The target is an anti-sigma factor antagonist from Actinomycetota.

Target sequence: MEIEVEEKEGYHVVAPVGELDVYTIPLFRKVVLKLEGERARDLILDLTRVTFIDSSGLGSLIETYQKVKAVDGELAYVIDNPRVLKILSLVNLDKVFRVFSNLGQALQDVGVTGGYVDEEFFSDLT

Starting nanobody, numbered sequentially rather than by an antibody scheme: QVQLVETGGGLVQPGGSLRLSCTASGFTSSIWIMTWYRQAPGKQRELVAVISSILGLTNYTDSVRGRFTISRDNTKNMVYLQMNSLKPEDTAVYYCNVIFDDSWGQGTQVTVSS

The two are predicted to dock like this:
């Protein structure tokens, strides 16, 4: 697994490439901890290049959310995998996570504090 | 791999209560989404309850909402299903699982009969 990190529009875009699972989450956690140490509070997790995710991988998304919110940061997720989106809806995480179908929409919306663009997207997938 | 064992099933009268337990072993140090499913004879396995261990978020299928409570003790790697006001329609084999896992244990039989 590679993890690409790029700063865009005042956010750090973290893009894991490949499998996000029990064997690879230590690397993912290390990247998140490094960004936390650099005081990067506002993150976008771009999961569109994740080819496989298990329960540990999903747990890492929740862990990242908790870490970012603990420092009053902003976190958005870019997820286009219907299986992942269905699971988020099942546990009511779609009520908590800011989820977008592509990076462009995520970047646009995180710059707008009053918009709520993706609630309709979740409804179409359930 | 996470290994899960269900216990606590039994025979109970309508209106009664049972508490199911799910013991996890293996890679249990991570924060997960844990589920309870059930399968009645001749029916497909259906989701009953789900819990996110970090955020404490839960959800339930409509037929059990308000009667069943899912909970987790991370210190013991245990997930519970408290089942109250049981109905004959709740009769099934109950399974716990980790989300995205296609492997199933033996489950625990719950029978609600007068």
């Amino acid at each position: 697994m590679e993890i690409e990190v790029e700063e865009k529009e005042g956010y750090h875009v973290v893009a894991p490439v490949g499998e996000l699972d029990v064997y690879t989450i230590p690397l993912f956690r290390k990247v998140v901890l490094k960004l936390e140490g650099e005081r990067a509070r506002d993150l976008i997790l771009d999961l569109t290049r994740v080819t496989f995710i298990d329960s540990s991988g999903l747990g890492s998304l929740i862990e990242t959310y908790q870490k970012v919110k603990a420092v009053d940061g902003e976190l958005a997720y870019v997820i286009d995998n219907p299986r992942v989106l269905k699971i988020l809806s099942l546990v009511n995480l779609d009520k908590v996570f800011r989820v977008f179908s592509n990076l462009g929409q995520a970047l646009q919306d995180v710059g707008v504090t009053g918009g709520y663009v993706d609630e309709e997207f979740f409804s179409d997938l359930t | 791999q996470v290994q899960l064992v269900e216990t606590g099933g039994g025979l109970v009268q309508p209106g009664g209560s049972l508490r199911l337990s799910c013991t996890a072993s293996g890679f249990t140090s991570s924060i997960w989404i844990m589920t309870w499913y059930r399968q009645a004879p001749g029916k497909q396995r259906e989701l009953v309850a789900v819990i996110s261990s970090i955020l404490g978020l839960t959800n339930y299928t409509d037929s059990v909402r308000g009667r069943f409570t899912i909970s987790r003790d991370n210190t013991k790697n245990m997930v519970y299903l408290q089942m109250n006001s049981l109905k004959p329609e709740d009769t099934a084999v109950y399974y716990c699982n980790v989300i995205f896992d296609d492997s199933w244990g033996q489950g625990t039989q719950v029978t609600v009969s007068s």

Every structure and every effect on binding described here comes from computational prediction, and none has been measured.

The first step is W32Y, in the binder's CDR1, where the tryptophan only grazes the target's S55 and S56. The mutation is predicted to be harmless, with no real gain either. The tyrosine hydrogen bonds to the target's R29 and rests against G59, while the binder's L57 picks up the target's V96. These contacts add up to no clear advantage, so the starting design remains the parent, the best design so far and the base for the next mutation.

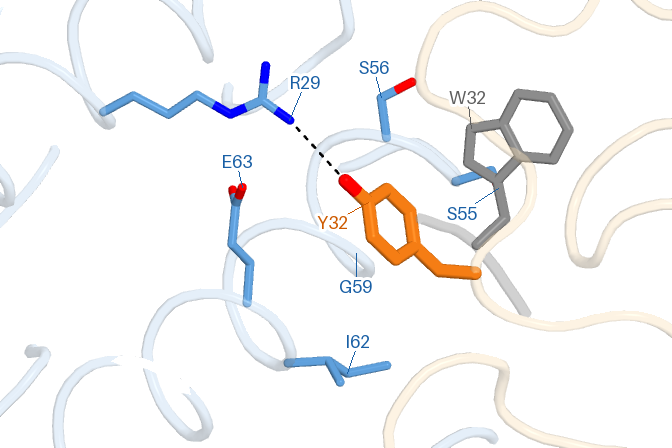
W32Y near the target's R29, S55, S56 and G59, with the old side chain in gray, the new one in orange and target residues in blue. Here and below, any dashes link polar atoms that lie close in one sampled model; a bond that most other predictions lack is treated as absent in the text.

Next comes S52L in CDR2, replacing a serine that hardly reaches the target's I62. This one is predicted to be helpful, and it becomes the parent. The leucine packs against the target's I62 and L93, probably filling a greasy space that a small polar side chain left open. Elsewhere, the binder's I31 gains contact with I62, its L57 reaches V96, and its N59 hydrogen bonds to the backbone of S89. The binder's L47, I54 and I99 lose their contacts with L90, Q66 and I87, respectively.

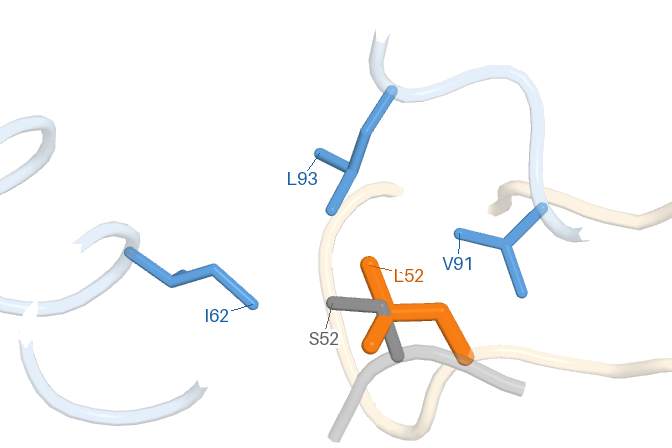
S52L beside the target's I62, V91 and L93.

Step three pairs L52F with I54T. Both binder residues lie against the target's I62, and L52 also touches L93. Together the mutations are predicted to be very harmful, and no reliable binding pose emerges. The phenylalanine may be too bulky, or the threonine too polar for this surface, but this step alone cannot separate the two. Neither is kept.

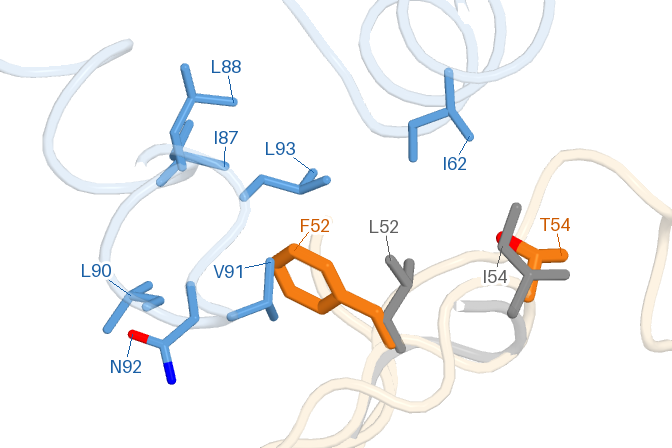
L52F and I54T laid onto the parent's pose, near the target's I62, V91 and L93.

In CDR3, F100G removes a ring that sits against the target's D54, S55 and I87. The change is predicted to be helpful and is carried forward. Glycine merely brushes the target's D54, S55 and R83, but the binder's I99 regains I87, its I54 regains Q66, and its L55 meets Y65. Lost are the contact from the binder's I33 to L58 and the hydrogen bond to S89. A plausible reading is that the ring was a poor match for this partly polar patch, and that removing it lets the other residues settle.

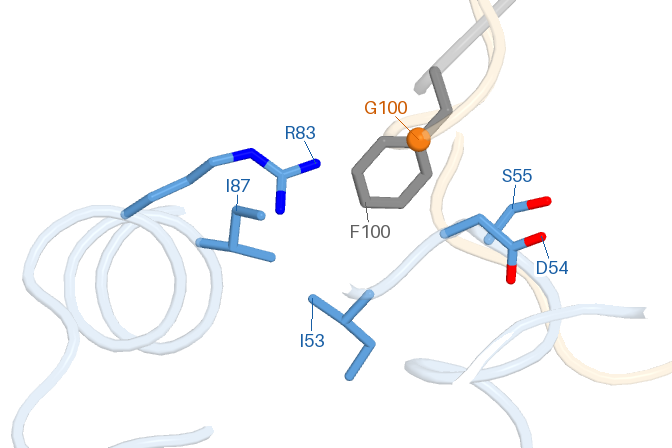
F100G beside the target's D54, S55, R83 and I87.

N59M changes a CDR2 asparagine that hydrogen bonds to the backbone of the target's L90 and lies against N92. The mutation is predicted to be severely harmful, and the parent stays. The nanobody adopts a different pose, with the methionine on the target's G59 and E63. Methionine's side chain cannot donate a hydrogen bond, so the likely cause is the loss of a polar anchor that held CDR2 in register.

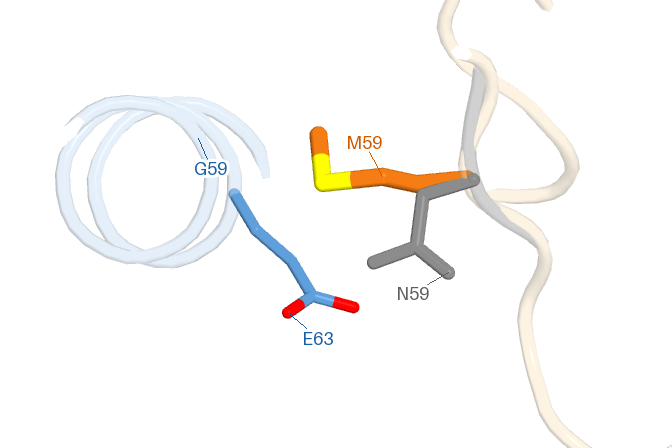
N59M near the target's G59 and E63, with the old binder laid onto the new pose.

Step six tries L52F by itself, again replacing the leucine that contacts the target's I62 and L93. Even alone, it is predicted to be very harmful, leaving no trustworthy pose, and it is dropped. With leucine favored over both serine and phenylalanine, the space appears to want a hydrophobic group of moderate size. L52F could therefore account for the result of step three, which leaves the effect of I54T unknown.

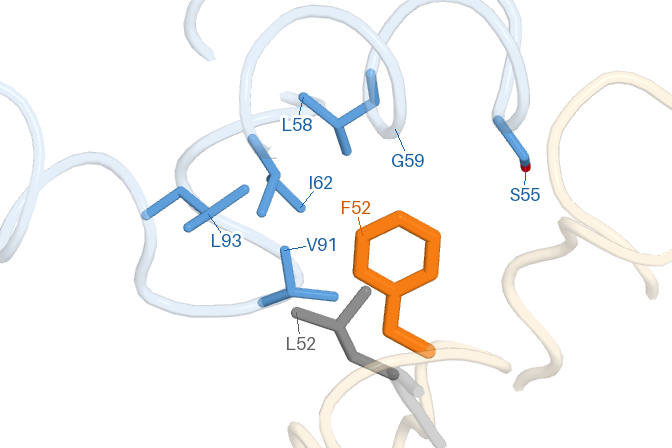
L52F among the target's L58, I62, V91 and L93.

Back in CDR1, I31K replaces an isoleucine lying across the target's G59, I62 and E63. The lysine is predicted to be strongly harmful and is not kept. The complex has no dependable pose, so there are no new contacts to read. A salt bridge to E63 might look attractive, but putting a charge against G59 and I62 probably costs more than such a pairing could return.

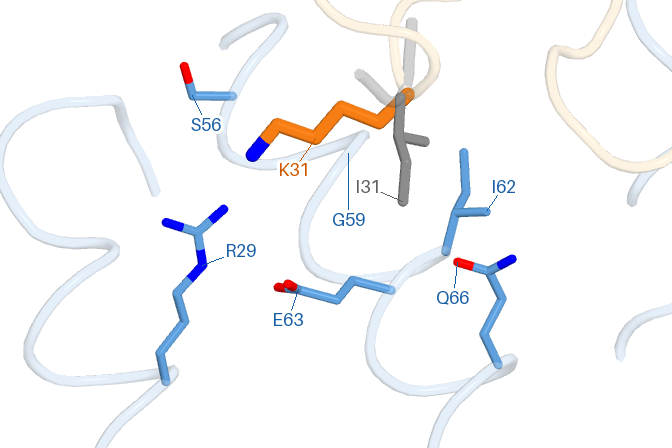
I31K laid onto the parent's pose, near the target's G59, I62 and E63.

I54V trims a single carbon from a CDR2 residue that touches the target's I62 and Q66. This small edit is predicted to be helpful, giving a new parent. Valine keeps the contact with Q66 and gives up I62. The contacts do not explain the gain, though a shorter side chain may ease crowding around I62, which several other binder residues also touch.

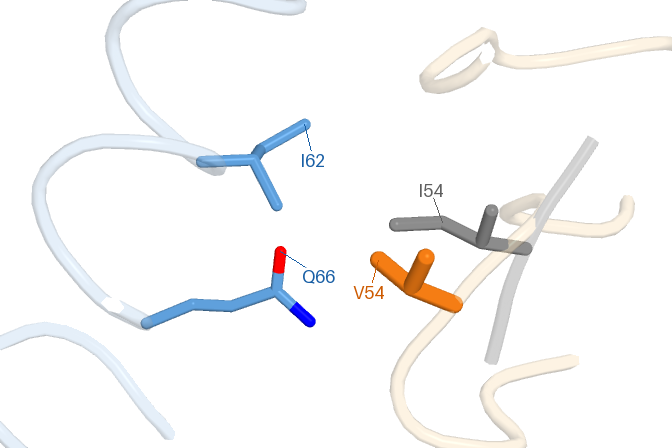
I54V beside the target's I62 and Q66.

Further along CDR2, L57Y swaps out a leucine resting on the target's L93 and V96. The swap is predicted to be harmful, so leucine stays. Tyrosine reaches the same residues, and the binder's V50 gains contact with L90. However, the binder's L55 loses Y65, and its T58 loses a backbone hydrogen bond to N92. The larger ring seems to fit only by nudging its neighbors out of place.

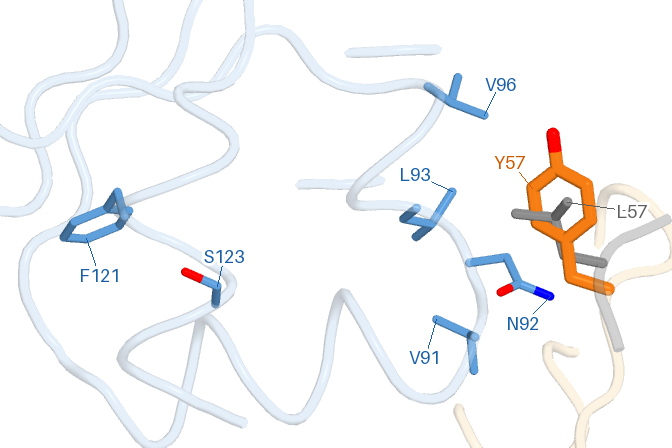
L57Y near the target's N92, L93 and V96.

Step ten makes two CDR1 mutations, T28I and I31L. The threonine touches the target's V22 and hydrogen bonds to S56, while the isoleucine covers G59, I62 and E63. The pair is predicted to be helpful, and both enter the parent. I28 has no lasting contact with the target, and L31 covers the same residues as before. The additions lie elsewhere: the binder's W32 packs on the target's S55, its D101 hydrogen bonds to that same serine, and its L55 reaches I62. CDR1 may be seated better, but neither mutation is tested alone, so neither can take the credit.

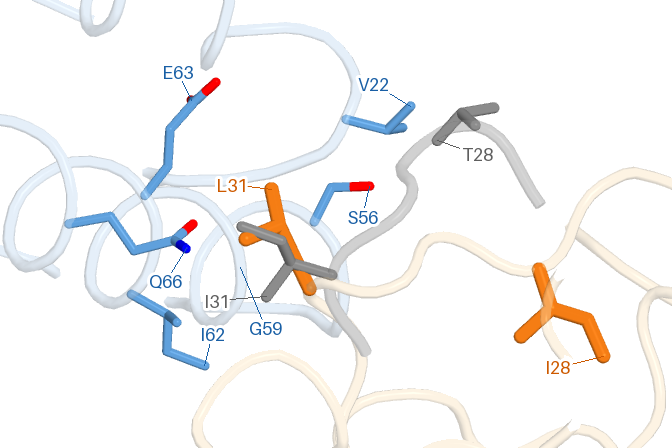
T28I and I31L near the target's V22, S56, G59, I62 and E63.

I99F enlarges the CDR3 residue that contacts the target's I87. It is predicted to be very harmful, and the parent is unchanged. The phenylalanine touches both I87 and L90, but the binder's I33 moves from I62 to L58, and its D101 loses the hydrogen bond to S55. The ring probably acts as a wedge, gaining local contact at the expense of the wider fit.

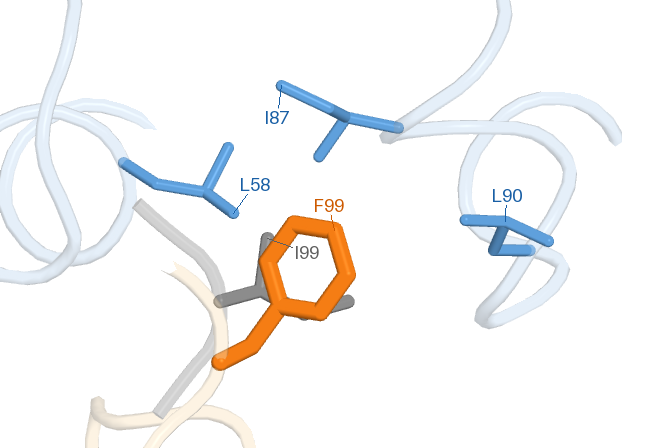
I99F beside the target's L58, I87 and L90.

Next door, G100F restores the original phenylalanine in place of a glycine that only skims the target's I53, D54, S55, L58 and R83. The reversal is predicted to be highly harmful and is discarded. The ring packs on D54, L58, R83 and I87, and CDR1 rearranges. The binder's S30 makes a backbone hydrogen bond to the target's S55 and its W32 moves onto G59 and I62, while its L31 loses G59, I62 and E63. This agrees with step four and suggests that bulk here disturbs packing well beyond CDR3.

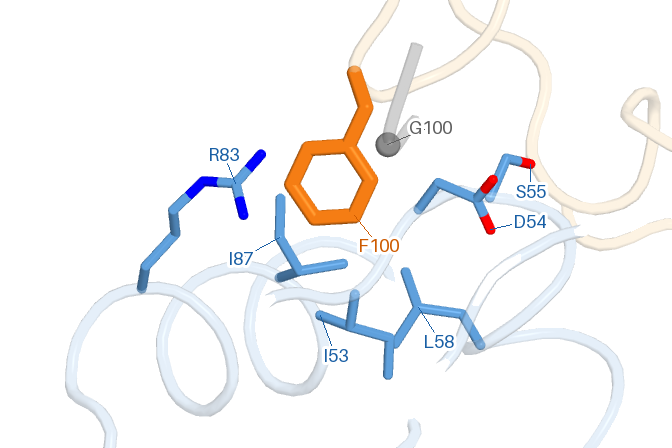
G100F near the target's D54, L58, R83 and I87.

L55P alters the CDR2 leucine that lies against the target's I62 and Y65. Proline here is predicted to be severely harmful, with no convincing pose, and it is set aside. It both shortens the side chain and restricts the backbone, and either could unsettle the loop.

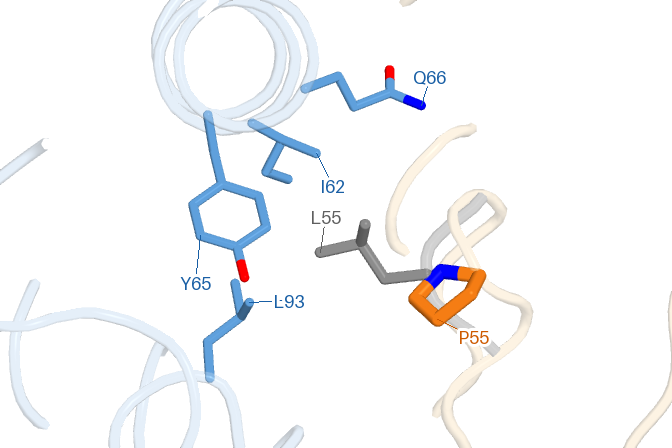
L55P laid onto the parent's pose, near the target's I62 and Y65.

L55V gives the same binder position, still facing the target's I62 and Y65, a smaller branched side chain. It too is predicted to be very harmful, again without a reliable pose, so L55 remains. Valine is hydrophobic and lacks proline's ring, which suggests that the shared problem is reach: leucine may be needed to span I62 and Y65.

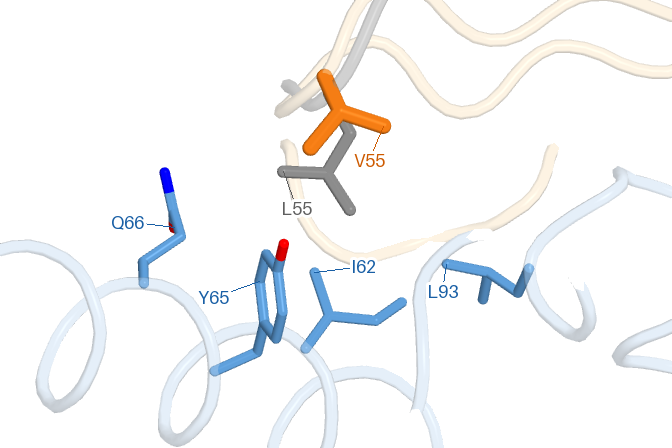
L55V laid onto the parent's pose, near the target's I62 and Y65.

V54P replaces the binder's valine that touches the target's Q66. The mutation is predicted to be strongly harmful and is not adopted. The pose shifts, and the proline makes no steady contact. The binder's L31 comes away from G59, I62 and E63, while its W32 moves onto G59 and its I33 onto L58. Since shortening isoleucine to valine was favorable, proline's constraint on the backbone is a likelier culprit than size alone.

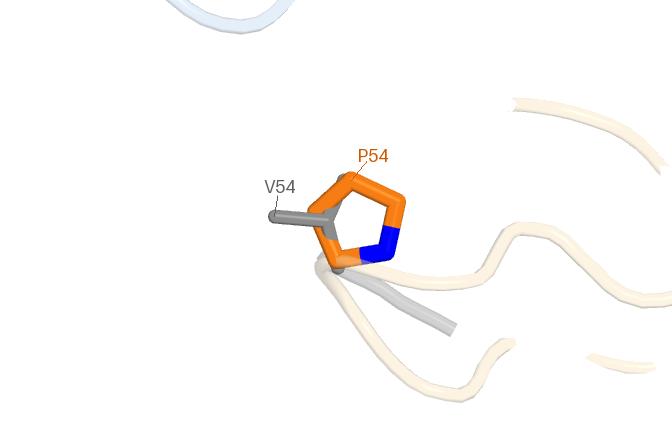
V54P with the old binder laid onto the new pose, where no target residue is close enough to be drawn.

W32N exchanges the CDR1 tryptophan, now resting on the target's S55, for a small polar residue. The exchange is predicted to be harmless but no improvement, and the parent keeps W32. Asparagine only grazes S55. As tyrosine also made little difference earlier, this position seems to carry little of the interface.

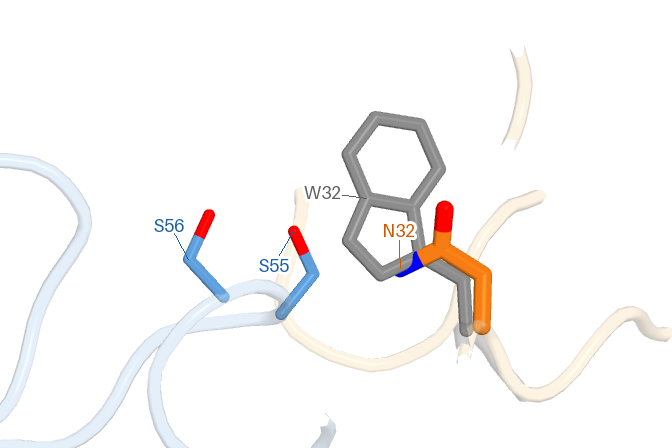
W32N beside the target's S55 and S56.

The best design overall is the parent from step ten, which carries T28I, I31L, S52L, I54V and F100G. It is predicted to bind far better than the starting nanobody, and its interface is modelled with confidence.

Final sequence: QVQLVETGGGLVQPGGSLRLSCTASGFISSLWIMTWYRQAPGKQRELVAVILSVLGLTNYTDSVRGRFTISRDNTKNMVYLQMNSLKPEDTAVYYCNVIGDDSWGQGTQVTVSS

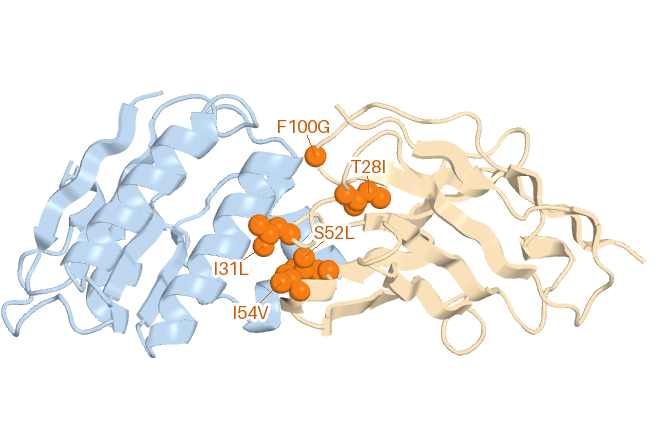
The final complex, with the target in pale blue, the binder in pale orange and the side chains that differ from the start as orange spheres.

For this target, the predictions favor medium-sized aliphatic side chains covering the mostly helical surface around its I62, Y65, I87, L90, V91, L93 and V96. On the binder, that means leucine at 31 over the target's G59, I62 and E63, at 52 against I62 and L93, at 55 against I62 and Y65, and at 57 against L93 and V96. Valine suits position 54 beside Q66, and isoleucine suits 99 beside I87. The binder's I33, V50 and framework L47 complete the hydrophobic face, though none was varied.

The predictions also favor keeping the binder's N59 for its hydrogen bond to the target's L90 backbone, and glycine over phenylalanine at 100. The binder's D101 hydrogen bonds to the target's S55 but sits near the like-charged D54, a possible weakness left untested, while position 32 tolerates quite different side chains. The binder changes to avoid are aromatic rings at 52, 57, 99 and 100, lysine at 31, proline at 54 or 55, and a shorter side chain at 55. In these models, a side chain that lets its neighbors stay seated tends to do better than one that adds contacts of its own at their expense.